The binder, a nanobody, covered a largely helical surface of Vibrio ComE operon protein 1, where a hydrophobic patch lay alongside a pair of glutamates and a loop lysine.

Target sequence: MLRNLFIIFFVLSLSYHVSYAQSTDGSEVAIQTKVLAVDVNSASAEEMAAIFKGIGLKKAQAIVDYRNEHGVFKSVEDLTLVKGIGPSLLERNNVFIRLQ

Starting nanobody: QVQLQESGGGLVQAGGSLRLSCAASGQTSSIAVMGWFRQAPGKEREFVALIIWSTGKAYYADSVQGRFTISRDNAETTVYLQMNSLKPEDTAVYYCAAATFDDDLHFDDYAYWGQGTQVTVSS

Computed backbone of the complex, before any changes:
């Protein structure tokens, strides 16, 4: 027992409990935060079109083409550099957008 | 010209499971996304889950993440919703919906809808 003890077990059951609490806490579930958000630096055009409002496949492909040519977006505002994506469209989708 | 038919709804005890199915027919090769929505009495219809048809990648509403799983069968053009750990709050009419590559793919704007299947979760 000792070996492990499960004391280690006790302390580790606190650690285990803390890990479990972390699993039920937002930080472990943080892998799943913003489940309807997409990373504009890696998402496919289909993913962006399915999640973003007012951005169909053509605009979403333009995002992909832009990042392939110019490198990753460094701010959400830089999405307006893509033709057809203006500030109001960006604000409308703010909750769906991630940068990593 | 896509038709959707749901099945699998019913009455289940809290903590139980159900599996919904939605079979697509018609011009199914043009389907780009399929999803599940639900509407409880007196509430607006809400998004539940979607699957990107070409890749099988899935997205979920926060309220069902970790309990529900959307999946697909490419050969039959069928989508499933496995619903586990059901709660009374999951009681609703569940609708299958789809969009084709010629449509708006955003989940608020799907063009094709099934008739709905009732899911009732008793406490």
């Amino acid at each position: 027992m000792l070996r492990n003890l499960f004391i280690i077990f006790f302390v580790l059951s606190l650690s285990y409990h803390v890990s479990y609490a972390q699993s039920t806490d937002g930080s472990e579930v943080a892998i799943q935060t913003k489940v309807l958000a997409v990373d504009v630096n890696s998402a496919s055009a289909e993913e962006m079109a399915a999640i973003f409002k007012g951005i169909g496949l053509k605009k979403a492909q333009a995002i992909v083409d832009y990042r392939n040519e110019h490198g990753v977006f460094k701010s959400v505002e830089d999405l307006t550099l893509v033709k057809g994506i203006g500030p109001s469209l960006l604000e409308r989708n703010n909750v769906f957008i991630r940068l990593q | 010209q896509v038709q959707l038919q749901e099945s699998g709804g019913g009455l289940v005890q809290a903590g139980g499971s159900l599996r919904l199915s939605c079979a697509a027919s018609g011009q199914t090769s043009s389907i780009a996304v399929m999803g599940w929505f639900r509407q409880a009495p007196g509430k607006e219809r809400e998004f539940v889950a979607l699957i990107i048809w070409s890749t099988g990648k899935a997205y979920y509403a926060d309220s069902v993440q970790g309990r529900f799983t959307i999946s697909r069968d490419n050969a039959e053009t069928t989508v499933y919703l496995q619903m586990n750990s059901l709660k009374p709050e999951d009681t609703a009419v569940y609708y299958c919906a789809a969009a084709t590559f010629d449509d708006d793919l955003h989940f608020d704007d799907y063009a094709y809808w099934g008739q709905g299947t009732q899911v009732t979760v008793s406490s």

All structures and binding effects here were computed and would need confirming by experiment. Numbering is sequential along each chain, with no antibody scheme applied.

In the starting model, the binder's CDR2 met target E46 and E47, and its Y59 also reached target L36, V38 and I51. CDR3 ran along target A49 to K53 and touched L57, while framework F47 rested on target L36. This design was the first incumbent, meaning the best design so far, on which each variant was built.

The variant carrying I52L, Y59D and L105F was classified as strongly affinity-reducing in the prediction. Binder I52 had rested against target E46 and E47, and binder L105 against target A49 and L57. Y59 had hydrogen-bonded to target E47, so aspartate may have traded a partner for a repelling charge. No reliable pose emerged, however, and the replacements could not be judged separately.

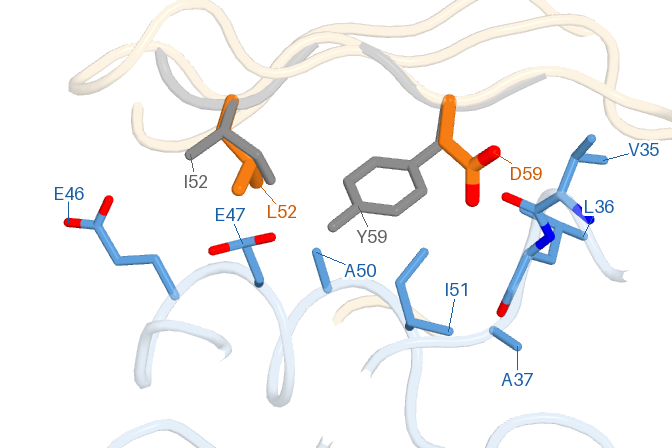
Y59D and I52L are laid onto the earlier pose near target L36, E46, E47 and I51, with old side chains gray, new ones orange and target residues blue. Only one of the repeated predictions is pictured each time, with dashes for its possible hydrogen bonds; the text follows the consensus of the predictions, so the two can differ.

Together, S54L, Y59F and F101Y were predicted to make the nanobody bind far worse. The first two removed hydroxyls from residues that had hydrogen-bonded to target E46 and E47, respectively, and the third altered a ring lying on target L57. Leaving the glutamates without those donors was a possible cause, though the complex was too uncertain to show it.

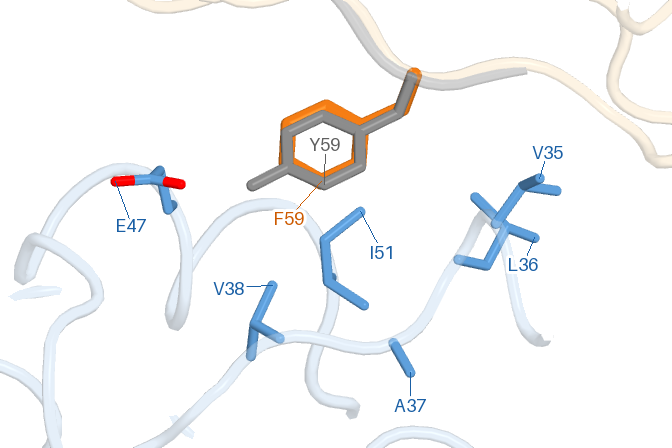
Y59F is overlaid on the earlier pose beside target L36, V38, E47 and I51.

With L105R, F107L and D108P in place, the modelled binder plausibly bound far worse, and it found no dependable position. Binder F107 had contacted target L36, I51 and F96 while pairing its backbone with target A50; D108 had only grazed target K53. A charge at 105, a lost ring or a backbone-restricting proline could each have disrupted CDR3.

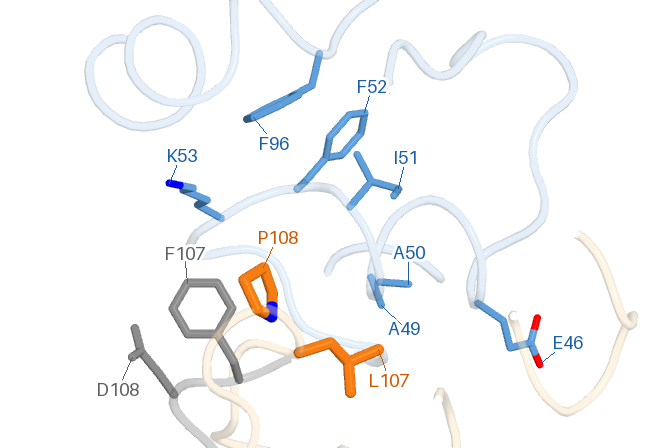
F107L and D108P appear with target A50, I51, K53 and F96.

If L50I, F107L and D108Q were made, the prediction indicated, binding would probably be severely compromised. Binder L50 and D108 had been only marginally in contact with the target. F107L, shared with the previous variant, was therefore the natural suspect, but it was not tested alone and no trustworthy complex was obtained.

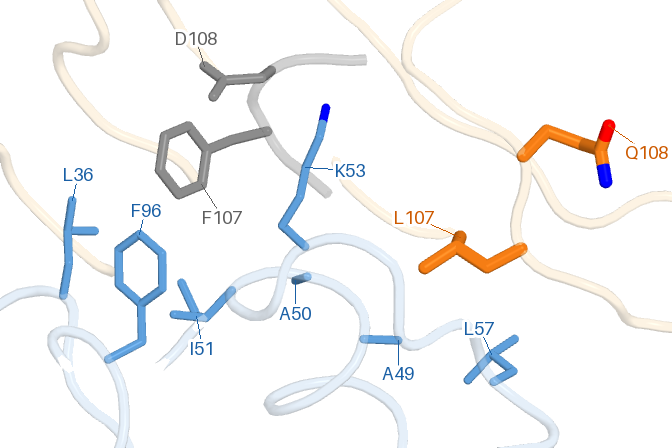
F107L and D108Q are superimposed on the earlier pose near target L36, I51, K53 and F96.

Versus the incumbent, the L50W variant was expected to be much the weaker binder. The CDR2 leucine had just brushed target A50 and I51, yet with tryptophan the nanobody could not be placed convincingly. Light contact apparently did not mean spare room, and the indole may have crowded the target or the binder's own loops.

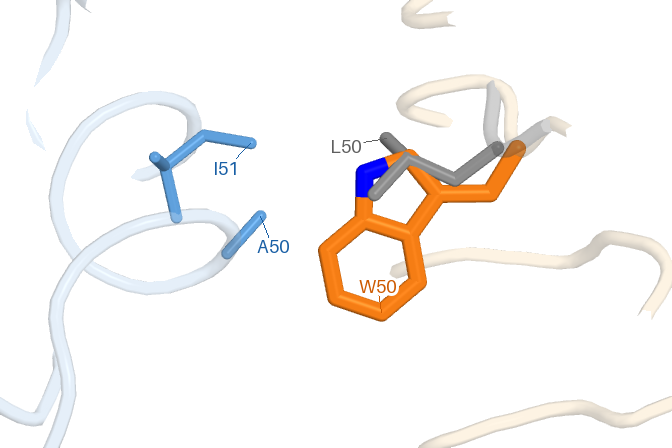
L50W is set onto the earlier pose next to target A50 and I51.

With D109N in place, the binder appeared in the model to outbind the incumbent, and it became the new one. CDR3 D109 had formed a salt bridge with target K53, whereas asparagine made no lasting contact. Binder H106 gained packing against target I51 but lost its hydrogen bond to the F52 backbone, and binder K57 stopped packing against target E47. These contacts did not readily explain the gain; removing a charge from an acidic loop may have helped it settle.

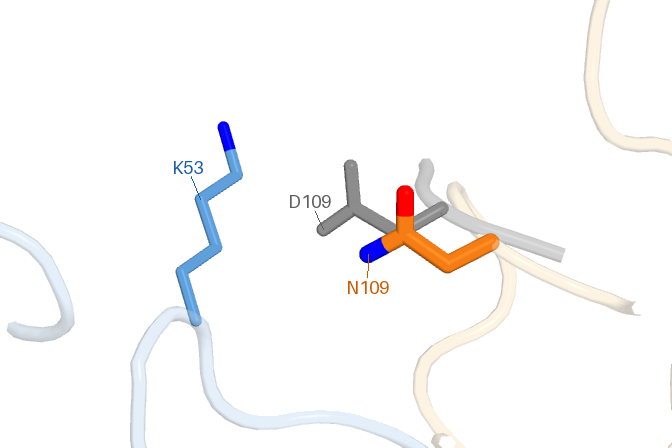
D109N is shown with target K53.

The combination of T55D, F101V and F107Y was classed as sharply reducing predicted affinity. Binder F101, which in the incumbent lay against target E46, gave way to a valine with no stable contact, and D55 brought negative charge close to target E47. The pose shifted: binder I52 gained contact with target E46, while Y107 kept target L36 but lost I51 and the backbone bond to A50. No single replacement could be blamed.

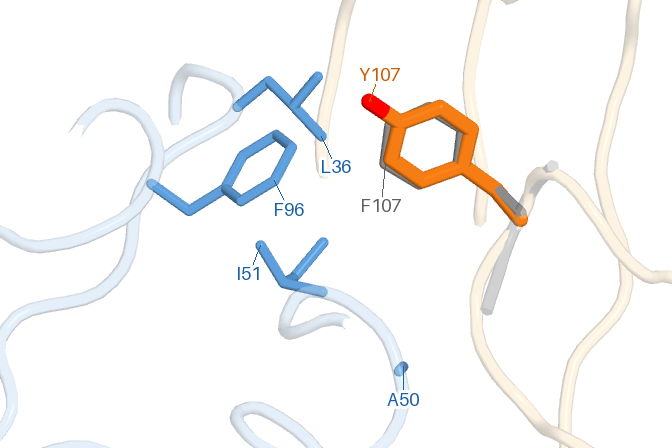
F107Y is drawn near target L36, A50, I51 and F96, with the old binder laid onto the new pose.

Y59L, F101M and H106D jointly made computed binding much worse, leaving no credible pose. All three removed rings from the interface. Binder H106 had hydrogen-bonded to the backbone of target I51 and nestled against I51, F52 and K53. Aspartate might have been attracted to that lysine, but any such benefit did not rescue the combination.

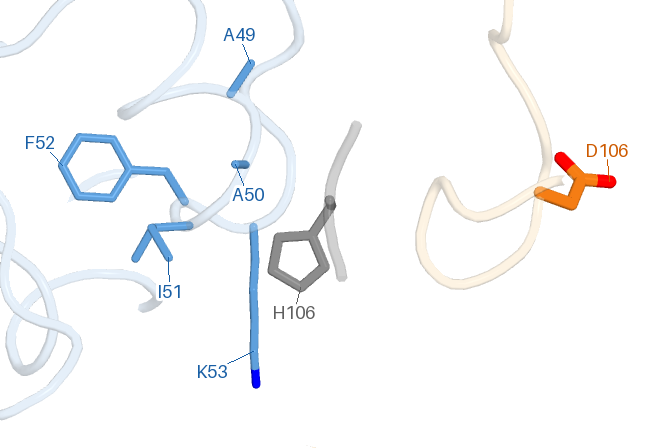
H106D is overlaid on the earlier pose along target A49 to K53.

Carrying T55D, F107Y and Y110L, the modelled nanobody plausibly bound better, and it took over as incumbent with N109 retained. Where T55 had lacked a steady partner, D55 hydrogen-bonded to target S44 and lay against E47 despite their like charges. Y107 preserved the contacts with target L36, I51 and A50, and position 110 had no persistent contact before or after.

Binder I52 gained packing with target E46, as did binder K57 and Y59 with target E47. The binder lost S54's hydrogen bond to target E46, K57's salt bridge to target E47 and Q65's contact with target V35. Since T55D and F107Y had fared badly alongside F101V, keeping F101, adding L110 or both presumably made the difference.

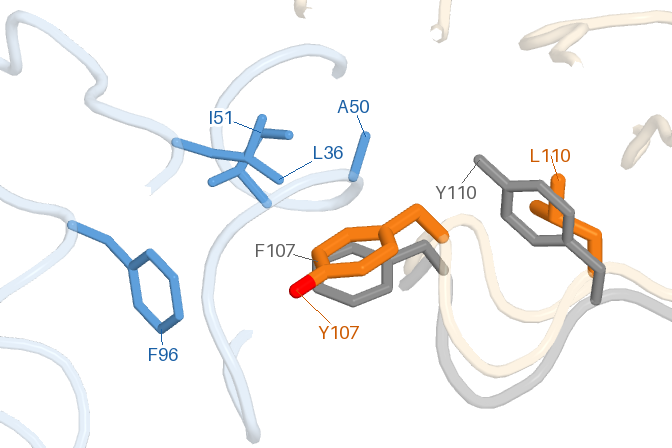
F107Y and Y110L appear with target L36, A50, I51 and F96.

Were Y107W made, binding would probably be compromised, according to the prediction. Tryptophan kept tyrosine's contacts with target L36 and I51 and its backbone bond to A50, and binder K57 even regained its salt bridge to target E47. The contacts thus left the decline unexplained, although the larger ring may have fitted less comfortably.

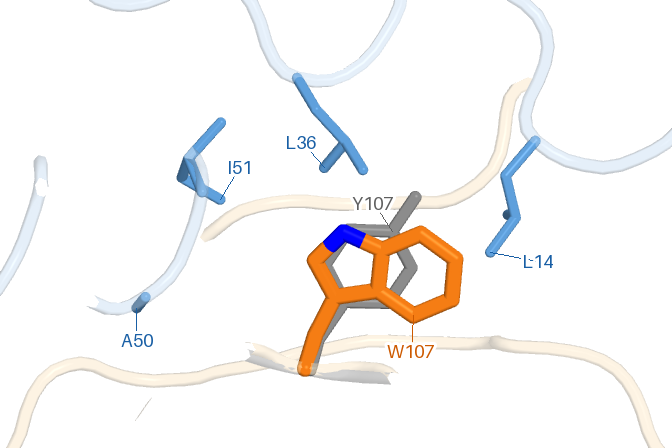
Y107W is drawn near target L14, L36, A50 and I51, with the old binder laid onto the new pose.

Against the incumbent, the variant with I52P, L105I and H106L was predicted to be far weaker, and its placement was unreliable. Proline may have distorted CDR2 where I52 met target E46 and E47. In CDR3, isoleucine reshaped a side chain touching target E46, A49 and L57, and leucine's side chain could not reproduce H106's hydrogen bond to target I51.

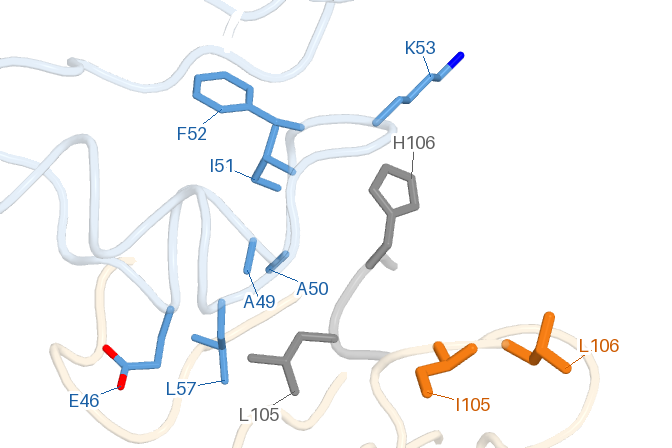
H106L and L105I are superimposed on the earlier pose beside target A49, I51, F52, K53 and L57.

Y59V alone was classified by the computation as strongly affinity-reducing. The tyrosine had spanned target L36, V38, E47 and I51 and hydrogen-bonded to E47. Valine, though hydrophobic, was probably too short to cover that patch and had no hydroxyl to offer. No well-defined complex resulted.

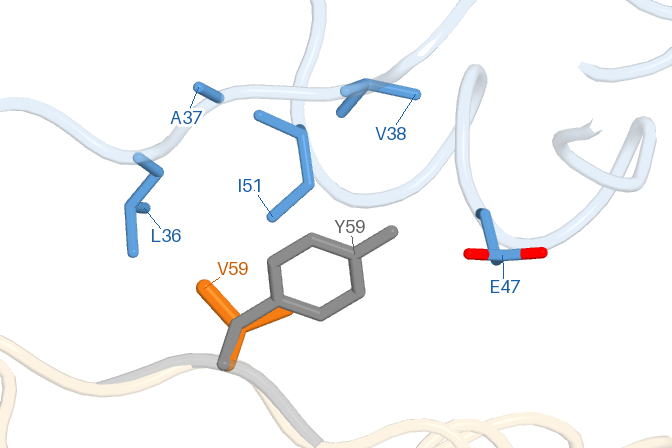
Y59V is set onto the earlier pose among target L36, V38, E47 and I51.

Y59K was predicted to make the nanobody bind far worse, with its position unresolved. Lysine had length and a charge complementary to target E47, but no flat ring to lay over target L36, V38 and I51. Taken with valine, this suggested that neither hydrophobicity nor a partner for the glutamate sufficed on its own.

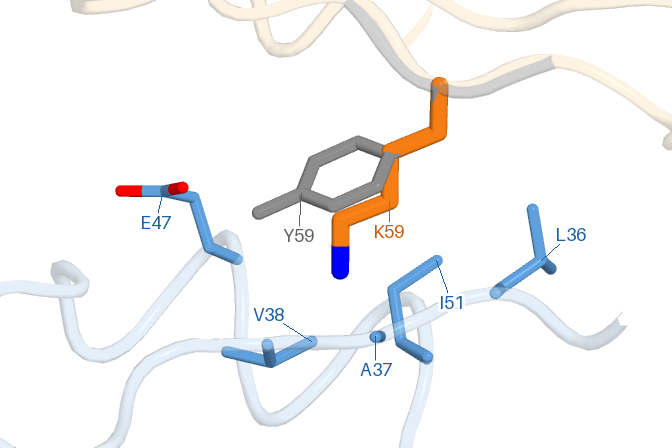
Y59K is overlaid on the earlier pose among target L36, V38, E47 and I51.

With I52L, F101I and L105I, the modelled binder plausibly bound much worse. L52 kept target E47 but lost E46, I101 left target E46 and merely skimmed L57, and I105 exchanged target E46 for A50 while keeping A49 and L57. Binder Y59 also lost target V38. The binder's S54 hydrogen bond and K57 salt bridge returned, but apparently could not make up for the lost packing.

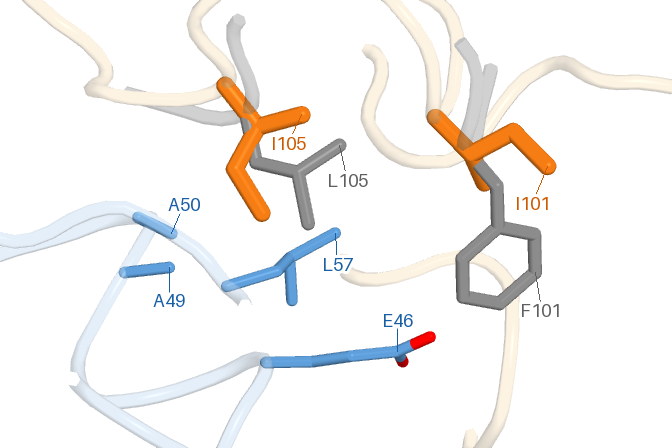
L105I and F101I are shown with target E46, A49, A50 and L57.

If L105G were made, binding would be expected to suffer severely. The leucine had bridged target E46, A49 and L57, and without it no convincing pose was found. Glycine probably left a gap there and may also have made CDR3 too flexible.

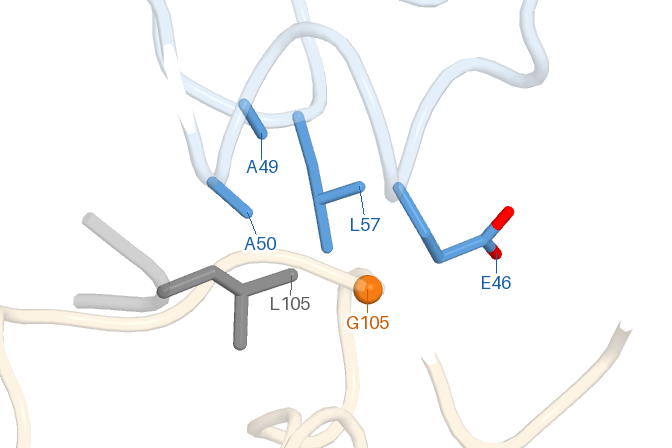
L105G is laid onto the earlier pose near target E46, A49, A50 and L57.

Compared with the incumbent, the V33M, L50E and D55N variant was computed to be by far the weaker binder. Binder V33, in CDR1, and L50 had both lightly touched target A50, and D55 had hydrogen-bonded to target S44. Added bulk or a charge beside nonpolar target A50 and I51 could have been responsible, but the geometry was too uncertain to tell.

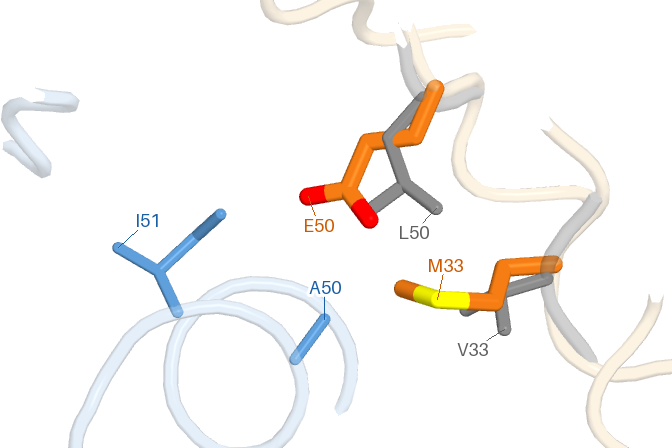
V33M and L50E are superimposed on the earlier pose by target A50 and I51.

With I52S in place, the binder appeared in the prediction to underperform the incumbent badly, and it had no settled pose. Isoleucine had leaned on target E46 and E47. Although serine can hydrogen-bond to carboxylates, this position seemed to need nonpolar bulk, perhaps against the glutamates' methylene groups.

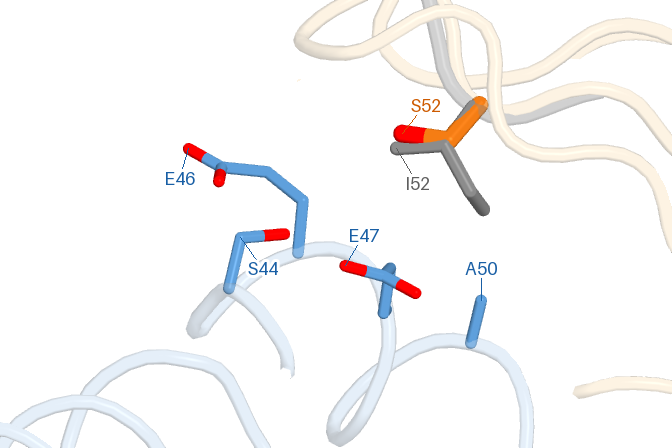
I52S is set onto the earlier pose near target S44, E46, E47 and A50.

The reversion Y107F was classified as roughly affinity-neutral in the prediction, so the incumbent stayed. Both rings contacted target L36 and I51, with the same backbone bond to A50. The hydroxyl therefore seemed dispensable, which pointed to T55D, Y110L or both as the source of the earlier gain.

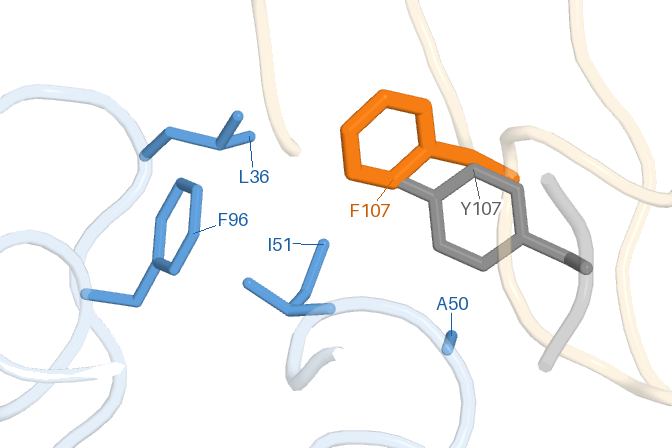
Y107F appears with target L36, A50, I51 and F96.

The best design overall carried T55D, F107Y, D109N and Y110L. It was predicted to bind far better than the starting nanobody, through a confidently modelled interface.

Final nanobody: QVQLQESGGGLVQAGGSLRLSCAASGQTSSIAVMGWFRQAPGKEREFVALIIWSDGKAYYADSVQGRFTISRDNAETTVYLQMNSLKPEDTAVYYCAAATFDDDLHYDNLAYWGQGTQVTVSS

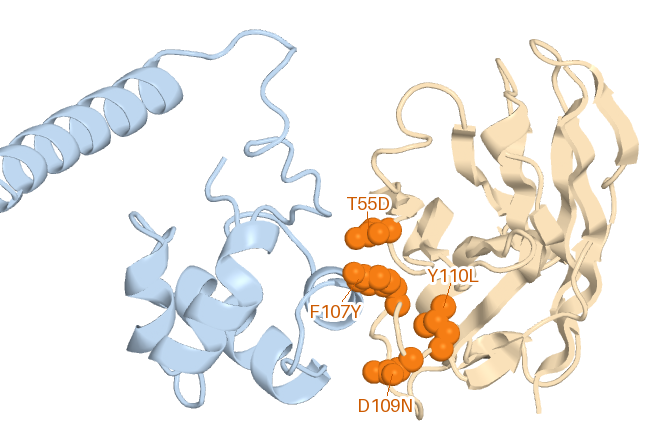
The whole final complex is shown with the target pale blue, the binder pale orange and the side chains that differ from the start as orange spheres.

On this target, the predictions favored close packing over added salt bridges. Single replacements supported a binder tyrosine at 59, covering target L36, V38 and I51 while hydrogen-bonding to E47, along with isoleucine at 52 against the target glutamates and leucine at 105 over target E46, A49 and L57. Binder position 107 suited phenylalanine or tyrosine, with its backbone paired to target A50, and 109 did better as neutral asparagine than as aspartate. Support for binder F101 against target E46, H106 along target I51 to K53, D55 beside target S44, and L110 came only from combined replacements.

The predictions disfavored small residues at binder positions 52 and 105, loss of the ring at 59, and tryptophan at 50 or 107. Even conservative hydrophobic exchanges around target E46 were costly in the model when made together.